# Side-chain replacements in an antibody Fv against an Ezakiella DUF1292 protein

The target was a DUF1292 domain-containing protein from Ezakiella, possibly a single domain of it.

Target sequence: MPESLAVFNESGEATNYLVQARFDLNGQEYIAISSAEDLSDELLFLRVEIDGSGNTIYTEPFPMETRKLEEKYKSIKKLLN

Starting Fv: VH: EVQLVESGGGLVQPGGSLRLSCAASEFTFSKYYMSWVRQAPGKGLEWVSVIYRSGKTYYADSVKGRFTISRDNSKNTLYLQMNSLRAEDTGVYYCARTEGSGFAYWGQGTLVTVSS VL: DIQMTQSPSSLSASVGDRVTITCQASQDTNDYYNWYQQKPGKAPKLLIFDGSILATGVPSRFSASGSGTDFTFTISSLQPEDIATYYCHQEYEDSSTFGQGTRLEIK

Predicted complex (target, then binder):
């Protein structure tokens, strides 16, 4: 039942990720994802945005966001336990 | 301990090119955004460029179109390709690990001198 | 580009003095600003991030505050080892800018 996400690079190659959480921080929606192939690997965060055509897109966070995203994720996982 | 070691600095004529490297160790390089920051002799710090984990890049206006930041995660190395160098590009170039808590980790710097 | 204007450009004070350095951004940076100390021949050292949070191992005599466009950095009781140049720094979205620096000397 885990949600998955395919992310494409400029060469058209896809990497599949498992969505570990969806959450809001200061009015902006994010997802936390991890590699489907290397589950011991690092957690990544993406911004959830809507483009000019109404499509959902995922963009990499600005550097200043990353510490607060990690803190938020840890808080969410602590509450779910 | 986090280690960042710059190399590739040297003397070059205006209009020339130079490629800087920053070797990273003691952390998972691919998980971090990386920046270049420079400092002209006797002057202040100037941010140059950042590369995101995905390879997305941003540049200061003063270097846009002339400099290219890149990374090779398999080699734990950050690069700065500098083309069309000008005298005002002279300075010490630092690599820094970029994260939401400022630039906590810096290399020792490598000196670039652009002189005719 | 967001400009960071730092004041004063140089400062001389005695051991034990309270030292204040100010920085003004050309637009609201949403409190994403940092402060660094740099000694001659060395890379900068992060002192304060996110406007007010002390970096690990930084003495409590260092502090910072402010919001919007106006930021203040304070050394509550100047020590001899605080001789350095100090920089403010903003990280707003894809932008990153340093102030021009404040050289601090001991009388």
């Amino acid at each position: 039942m885990p949600e998955s996400l395919a992310v494409f690079n400029e060469s058209g190659e896809a990497t599949n990720y498992l969505v570990q959480a969806r959450f809001d921080l200061n009015g902006q929606e994010y997802i936390a994802i991890s590699s489907a192939e290397d589950l011991s690997d690092e957690l990544l965060f993406l911004r959830v945005e809507i483009d000019g055509s109404g499509n959902t897109i995922y963009t990499e966070p600005f550097p200043m966001e990353t510490r607060k995203l990690e803190e938020k994720y840890k808080s969410i996982k602590k509450l779910l336990n | 301990e986090v280690q960042l070691v710059e190399s590739g600095g040297g003397l070059v004529q205006p209009g020339g090119s130079l490629r800087l490297s920053c070797a990273a160790s003691e952390f998972t390089f691919s998980k971090y955004y990386m920046s270049w920051v420079r400092q002209a002799p006797g002057k202040g710090l100037e941010w140059v460029s950042v590369i995101y984990r995905s390879g997305k890049t941003y540049y200061a206006d003063s270097v846009k179109g002339r400099f290219t930041i890149s990374r090779d995660n398999s080699k734990n190395t950050l690069y700065l390709q500098m083309n069309s160098l000008r005298a005002e590009d002279t300075g010490v170039y630092y690599c820094a690990r970029t994260e939401g808590s400022g630039f906590a980790y810096w290399g020792q710097g490598t000196l670039v001198t652009v002189s005719s | 580009d967001i400009q960071m204007t730092q004041s004063p450009s140089s400062l001389s004070a005695s051991v034990g003095d309270r030292v204040t350095i100010t920085c003004q951004a050309s637009q609201d940076t949403n409190d994403y600003y940092n402060w660094y100390q740099q000694k001659p021949g060395k890379a900068p050292k992060l002192l304060i991030f996110d406007g007010s949070i002390l970096a690990t191992g930084v003495p409590s005599r260092f502090s910072a505050s402010g919001s919007g466009t106006d930021f203040t950095f304070t050394i509550s009781s100047l020590q001899p080892e605080d001789i350095a140049t100090y920089y403010c720094h903003q990280e707003y979205e894809d932008s990153s800018t340093f102030g021009q620096g404040t050289r601090l000397e001991i009388k």

The site centred on the target's E60–F62 loop and the following helix, which carries P63, M64, T66 and R67, with E42 on another loop. All structures were modelled, and every verdict on binding came from a prediction about the interface rather than a measurement.

HC and LC mark residues of the binder's heavy and light chains, numbered sequentially along each; unmarked residues belong to the target. Each step was made on, and compared with, the incumbent, the best design so far.

## Step 1: HC K31H

HC K31, in CDR-H1, lay against target E42. Histidine scored level with it, and the starting design remained the incumbent. The ring kept the contact and added a hydrogen bond to E42, while LC E91 reached M64. Either polar side chain apparently suited this acidic neighbour.

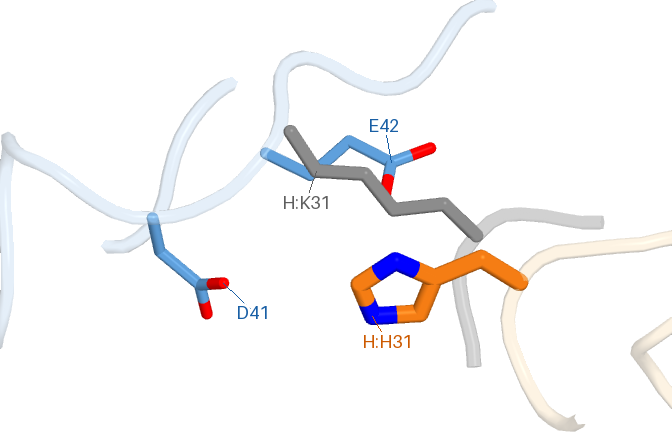
HC K31H beside target D41 and E42, with the old side chain gray, the new one orange and target residues blue. Dashes in these pictures mark polar contacts in a single prediction; the text follows the consensus of the predictions, so the two can differ.

## Step 2: HC Y33N

HC Y33, also in CDR-H1, rested on E60, P63 and T66 and hydrogen-bonded to the P61 backbone. Asparagine was predicted to weaken binding greatly and was dropped. The variant could not be placed reliably. A short amide probably could not supply tyrosine's combination of broad ring and far-reaching hydroxyl.

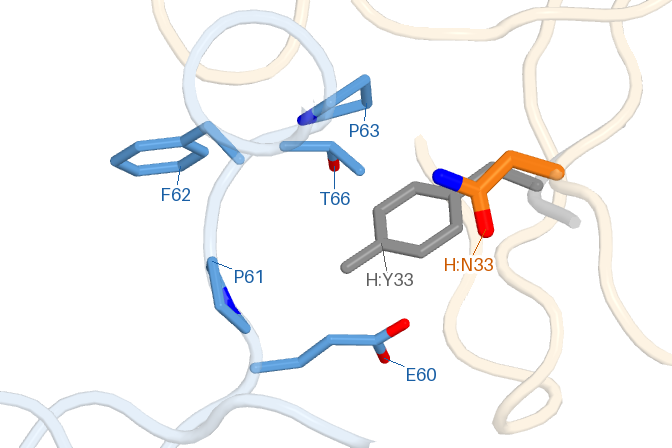
HC Y33N with target E60, P61, F62, P63 and T66.

## Step 3: HC Y33T/HC S54T/LC Y32W

Besides HC Y33 at the loop–helix junction, this step replaced HC S54 in CDR-H2, which hydrogen-bonded to E60 through backbone and side chain, and LC Y32 in CDR-L1, which touched M64. The combination scored far below the incumbent and was discarded. No dependable complex emerged. Losing HC Y33 may have been enough, but the replacements were not separated.

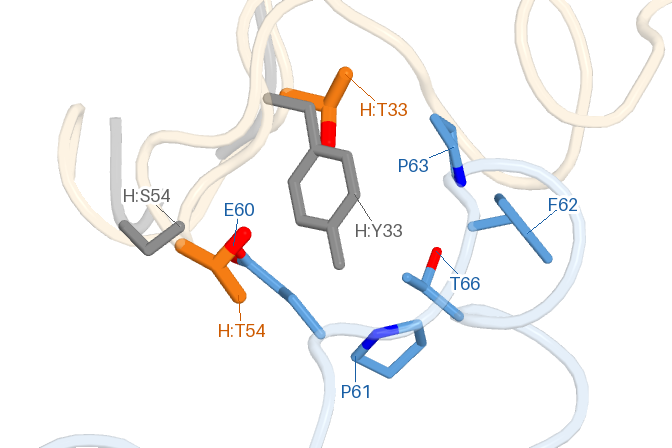
HC Y33T and HC S54T, laid onto the earlier design's pose, with target E60–P63 and T66.

## Step 4: HC R53M

HC R53, in CDR-H2, held E60 through a backbone hydrogen bond. Methionine left predicted binding essentially unchanged, so arginine stayed. The bond survived, and LC E91 again met M64. In this setting, a long uncharged side chain seemed an adequate substitute.

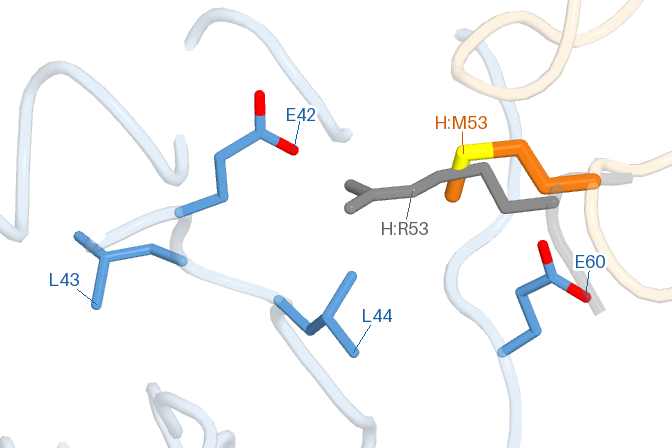
HC R53M with target E42, L43, L44 and E60.

## Step 5: LC D94L

LC D94, in CDR-L3, sat against the ring of F62. Leucine underperformed in silico and was not kept. Its binding mode was uncertain, leaving no contacts to interpret. Although leucine ordinarily suits an aromatic partner, it may have been too bulky here.

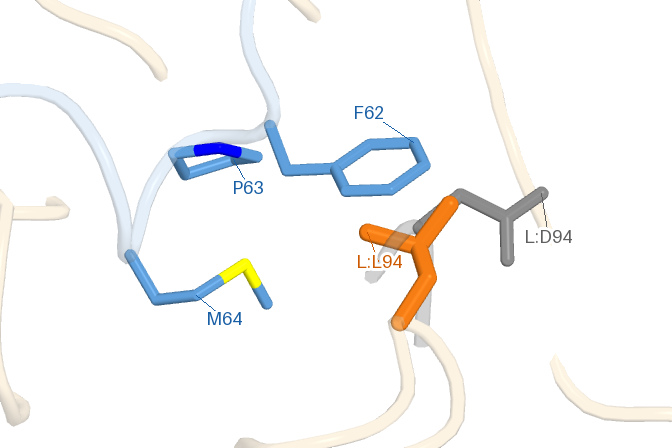
LC D94L with target F62, P63 and M64.

## Step 6: LC D94A

The same aspartate beside F62 was next replaced with alanine. This was predicted to strengthen binding, and the variant became the incumbent. Alanine only grazed F62, and LC E91 came to rest on M64. That contact had also appeared in neutral steps, so the likelier benefit was removing a charge from beside a hydrophobic ring without adding bulk.

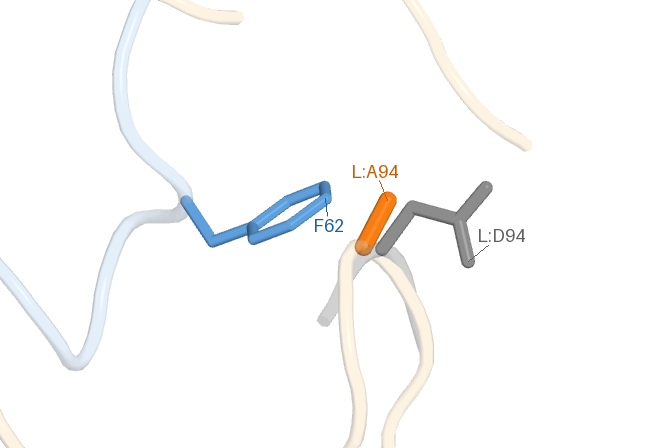
LC D94A beside target F62.

## Step 7: HC K56R/LC E91G/LC E93G

HC K56, in CDR-H2, had no consistent partner; in CDR-L3, LC E91 lay on M64 and LC E93 on F62. Together the replacements outperformed the incumbent in silico, and all were carried forward.

HC R56 brushed T59, LC G91 skimmed M64, and LC G93 lightly touched F62 and P63. LC A94 settled onto F62, LC Y32 reached E65, and LC N30 formed a backbone hydrogen bond with K68. Clearing carboxylates from a hydrophobic patch plausibly helped, though no single replacement could be credited.

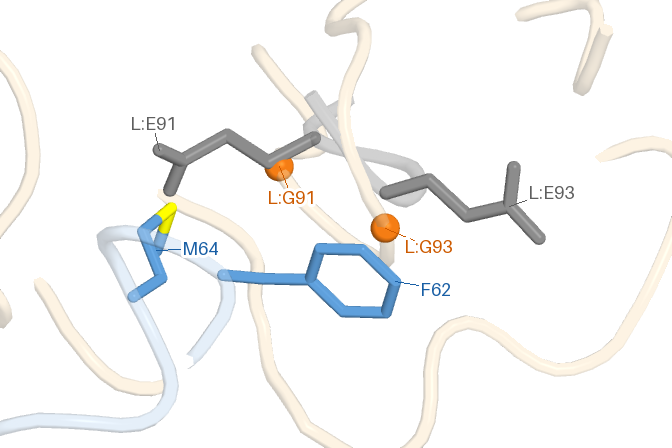
LC E93G and LC E91G with target F62 and M64.

## Step 8: HC R53Q

By now HC R53 made a salt bridge to E60 as well as its backbone hydrogen bond. With glutamine, the design scored below the incumbent, so arginine was retained. HC Q53 scarcely reached E60, HC Y33 left T66, and LC N30 lost K68. The missing charge may have mattered, although methionine had been tolerated before the salt bridge appeared and, unlike glutamine, had preserved the backbone bond.

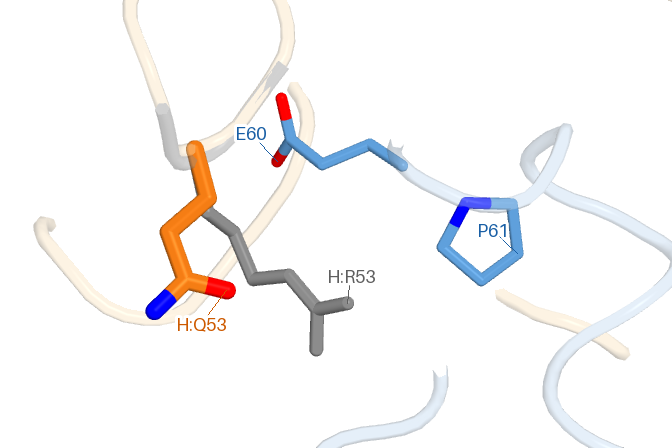
HC R53Q with target E60 and P61.

## Step 9: HC Y33F/LC N34V/LC F49L

HC Y33 contacted E60, P63, T66 and the P61 backbone; LC N34, in CDR-L1, just reached M64; and framework residue LC F49 lay against R67. The set was predicted to diminish binding sharply and was rejected. The model found no convincing arrangement. Loss of the tyrosine hydroxyl or of the ring against R67 could have contributed, but neither was tested alone.

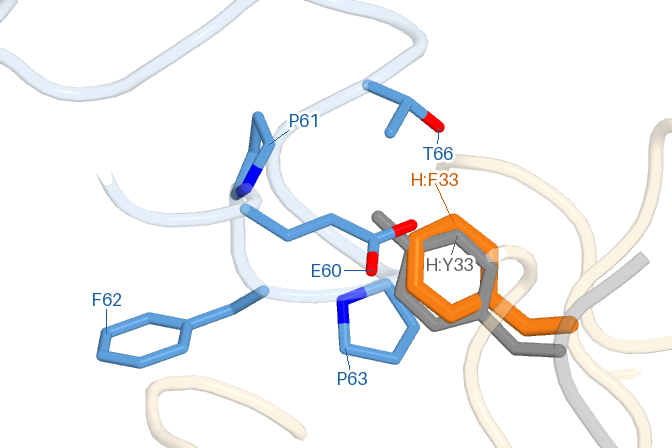
HC Y33F with target E60, P61, F62, P63 and T66.

## Step 10: LC A94S

LC A94 rested on F62. Serine scored about the same, and alanine stayed in place. The F62 contact persisted, suggesting that a small, uncharged side chain sufficed even with a hydroxyl.

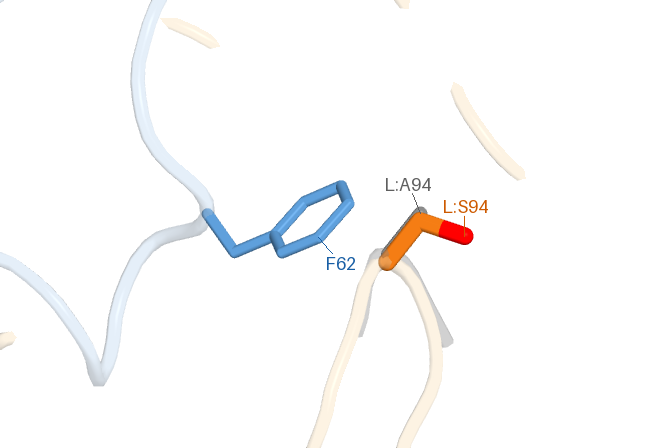
LC A94S beside target F62.

## Step 11: HC G102A

HC G102, in CDR-H3, made only glancing contact with M64. Adding a methyl group was predicted to weaken binding, and glycine was kept. Alanine found no steady partner. HC R53 gained L44, and HC S101 and LC Y92 gained M64, but the backbone hydrogen bonds of HC G100 to T66 and LC N30 to K68 disappeared, as did LC Y32's contact with E65. The loop may have needed glycine's conformational freedom.

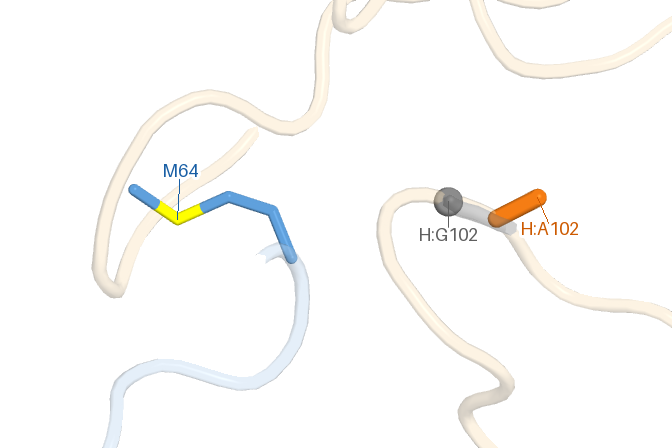
HC G102A near target M64.

## Step 12: LC G91F

LC G91 lay at the edge of M64. The phenylalanine variant underperformed the incumbent in silico and was set aside. Its ring reached P63, and HC S101 and LC Y92 met M64, but the same links to T66, K68 and E65 were lost as in step 11. The added bulk probably disturbed the fit along the helix.

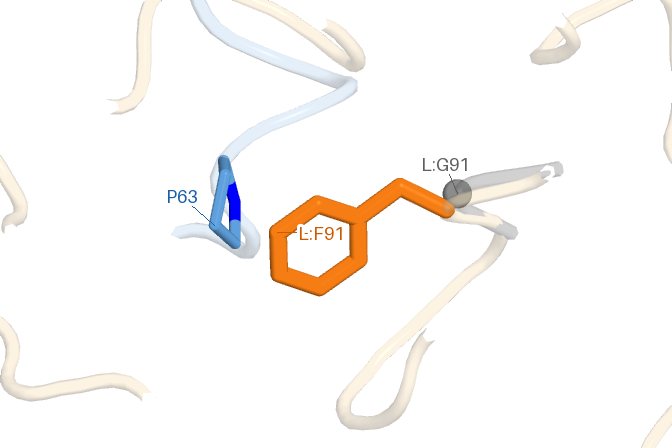
LC G91F with target P63, the old binder laid onto the new pose.

## Step 13: LC A94L

Leucine was tried again opposite F62, this time replacing LC A94. It scored below the incumbent, which stood. LC L94 and LC Y92 both touched F62, but HC Y52 lost its contact with that ring. Together with step 5, this suggested limited room for a larger side chain.

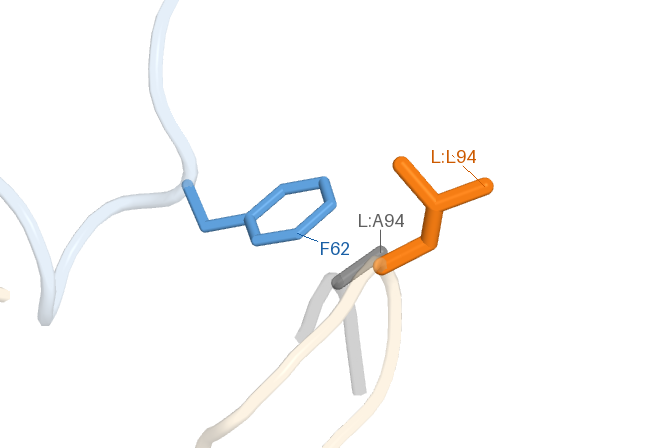
LC A94L beside target F62.

## Step 14: HC S54L

HC S54 hydrogen-bonded to E60 through both its hydroxyl and its backbone. Leucine was predicted to boost binding, giving a new incumbent.

The pose shifted. HC L54 nestled against N9, L44 and E60, kept the backbone bond to E60, and formed a backbone-to-backbone hydrogen bond with E10. HC R53 reached L44 and hydrogen-bonded to the L43 backbone, while HC R56 met E10. In exchange, HC R53's salt bridge to E60, HC Y33's contact with E60 and HC G100's bond to T66 were lost. Burying leucine against the target's strands probably outweighed these losses.

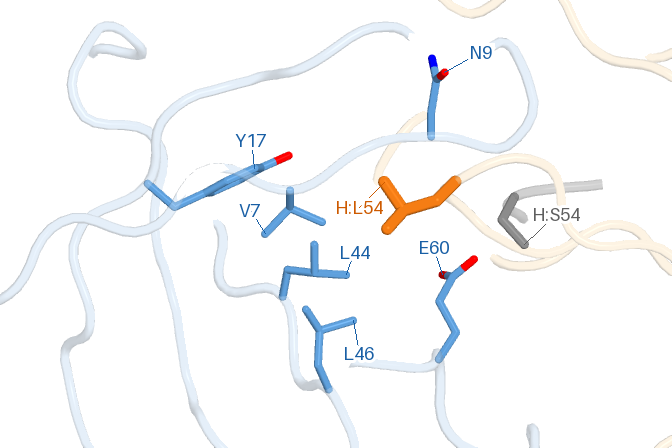
HC S54L with target V7, N9, Y17, L44, L46 and E60.

## Step 15: LC D31E

LC D31, in CDR-L1, had no lasting contact with the target. Glutamate made no appreciable difference in silico and was not adopted. The longer side chain did form a salt bridge with K68, but such peripheral pairs often gain little over being solvated by water.

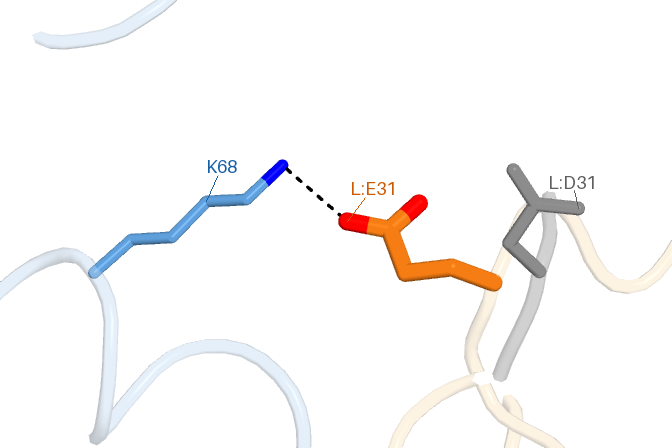
LC D31E with target K68.

## Step 16: HC Y52N

HC Y52, in CDR-H2, covered E60 and P63. The asparagine variant scored far below the incumbent and was abandoned. Its placement on the target was unresolved. Aromatic rings pack well against proline, and a small amide probably could not replace that surface.

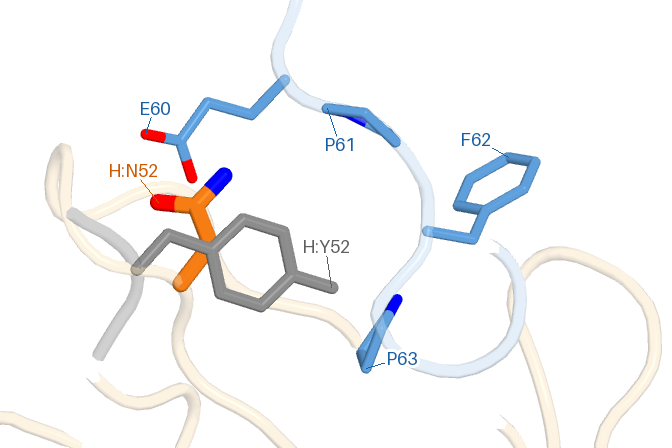
HC Y52N with target E60, P61, F62 and P63.

## Step 17: HC L54T/HC G102A/LC G93E

HC L54 sat against N9, L44 and E60, with backbone bonds to E10 and E60. HC G102 had no regular partner, and LC G93 skimmed F62, P63 and M64. A large weakening of binding was predicted, and the incumbent held. No trustworthy pose was obtained. Shrinking the leucine, restricting CDR-H3 as in step 11, and returning a charge beside F62 could each have contributed.

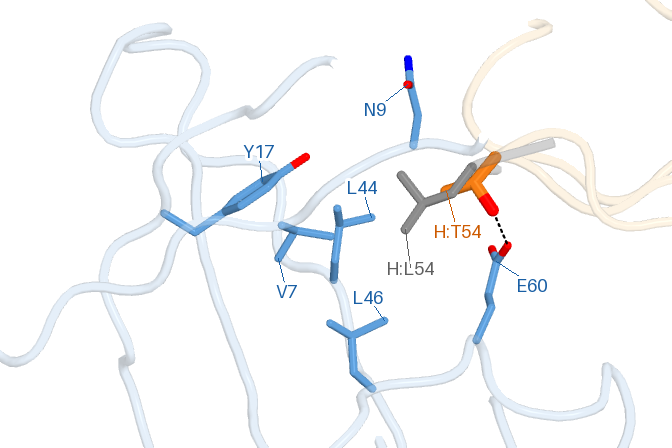
HC L54T with target V7, N9, Y17, L44, L46 and E60.

## The best design

The step 14 design was the best overall, carrying HC S54L/HC K56R/LC E91G/LC E93G/LC D94A. It scored far above the start, with a confidently modelled interface.

Final Fv: VH: EVQLVESGGGLVQPGGSLRLSCAASEFTFSKYYMSWVRQAPGKGLEWVSVIYRLGRTYYADSVKGRFTISRDNSKNTLYLQMNSLRAEDTGVYYCARTEGSGFAYWGQGTLVTVSS VL: DIQMTQSPSSLSASVGDRVTITCQASQDTNDYYNWYQQKPGKAPKLLIFDGSILATGVPSRFSASGSGTDFTFTISSLQPEDIATYYCHQGYGASSTFGQGTRLEIK

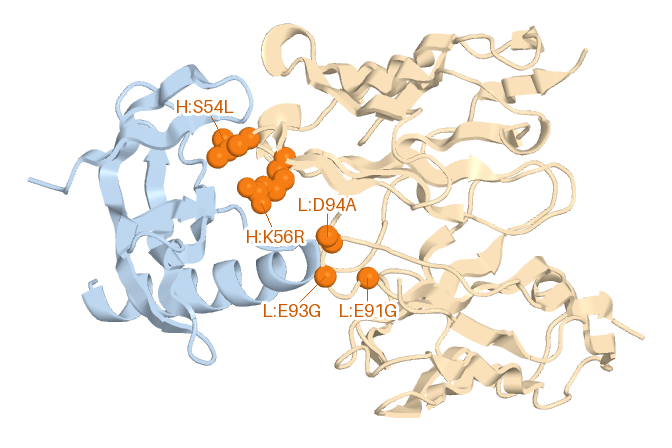
The final complex, with the target pale blue, the binder pale orange and side chains that differ from the start as orange spheres.

## What this target wants from a binder

The predictions favored tyrosines at HC 33 and HC 52 around target P63, with HC Y33 hydrogen-bonding to the P61 backbone. Every variant lacking either fared far worse. They also favored hydrophobic leucine at HC 54, against N9 and L44. Beside it, HC R53 engaged L43, L44 and E60, and HC R56 formed a salt bridge with E10, though that replacement was never isolated.

Facing F62 and M64, the predictions favored small, uncharged residues: alanine or serine at LC 94 and, on joint evidence only, glycines at LC 91 and LC 93. LC Y32 and LC Y92 covered M64, while LC F49 and LC D50 met R67 with a ring and a salt bridge; their individual contributions went untested.

The models argued against bulk at LC 91 or LC 94, aspartate at LC 94, glutamine at HC 53 and alanine at HC 102. Extra polar contacts at the rim, to E42 or K68, brought no predicted gain on their own.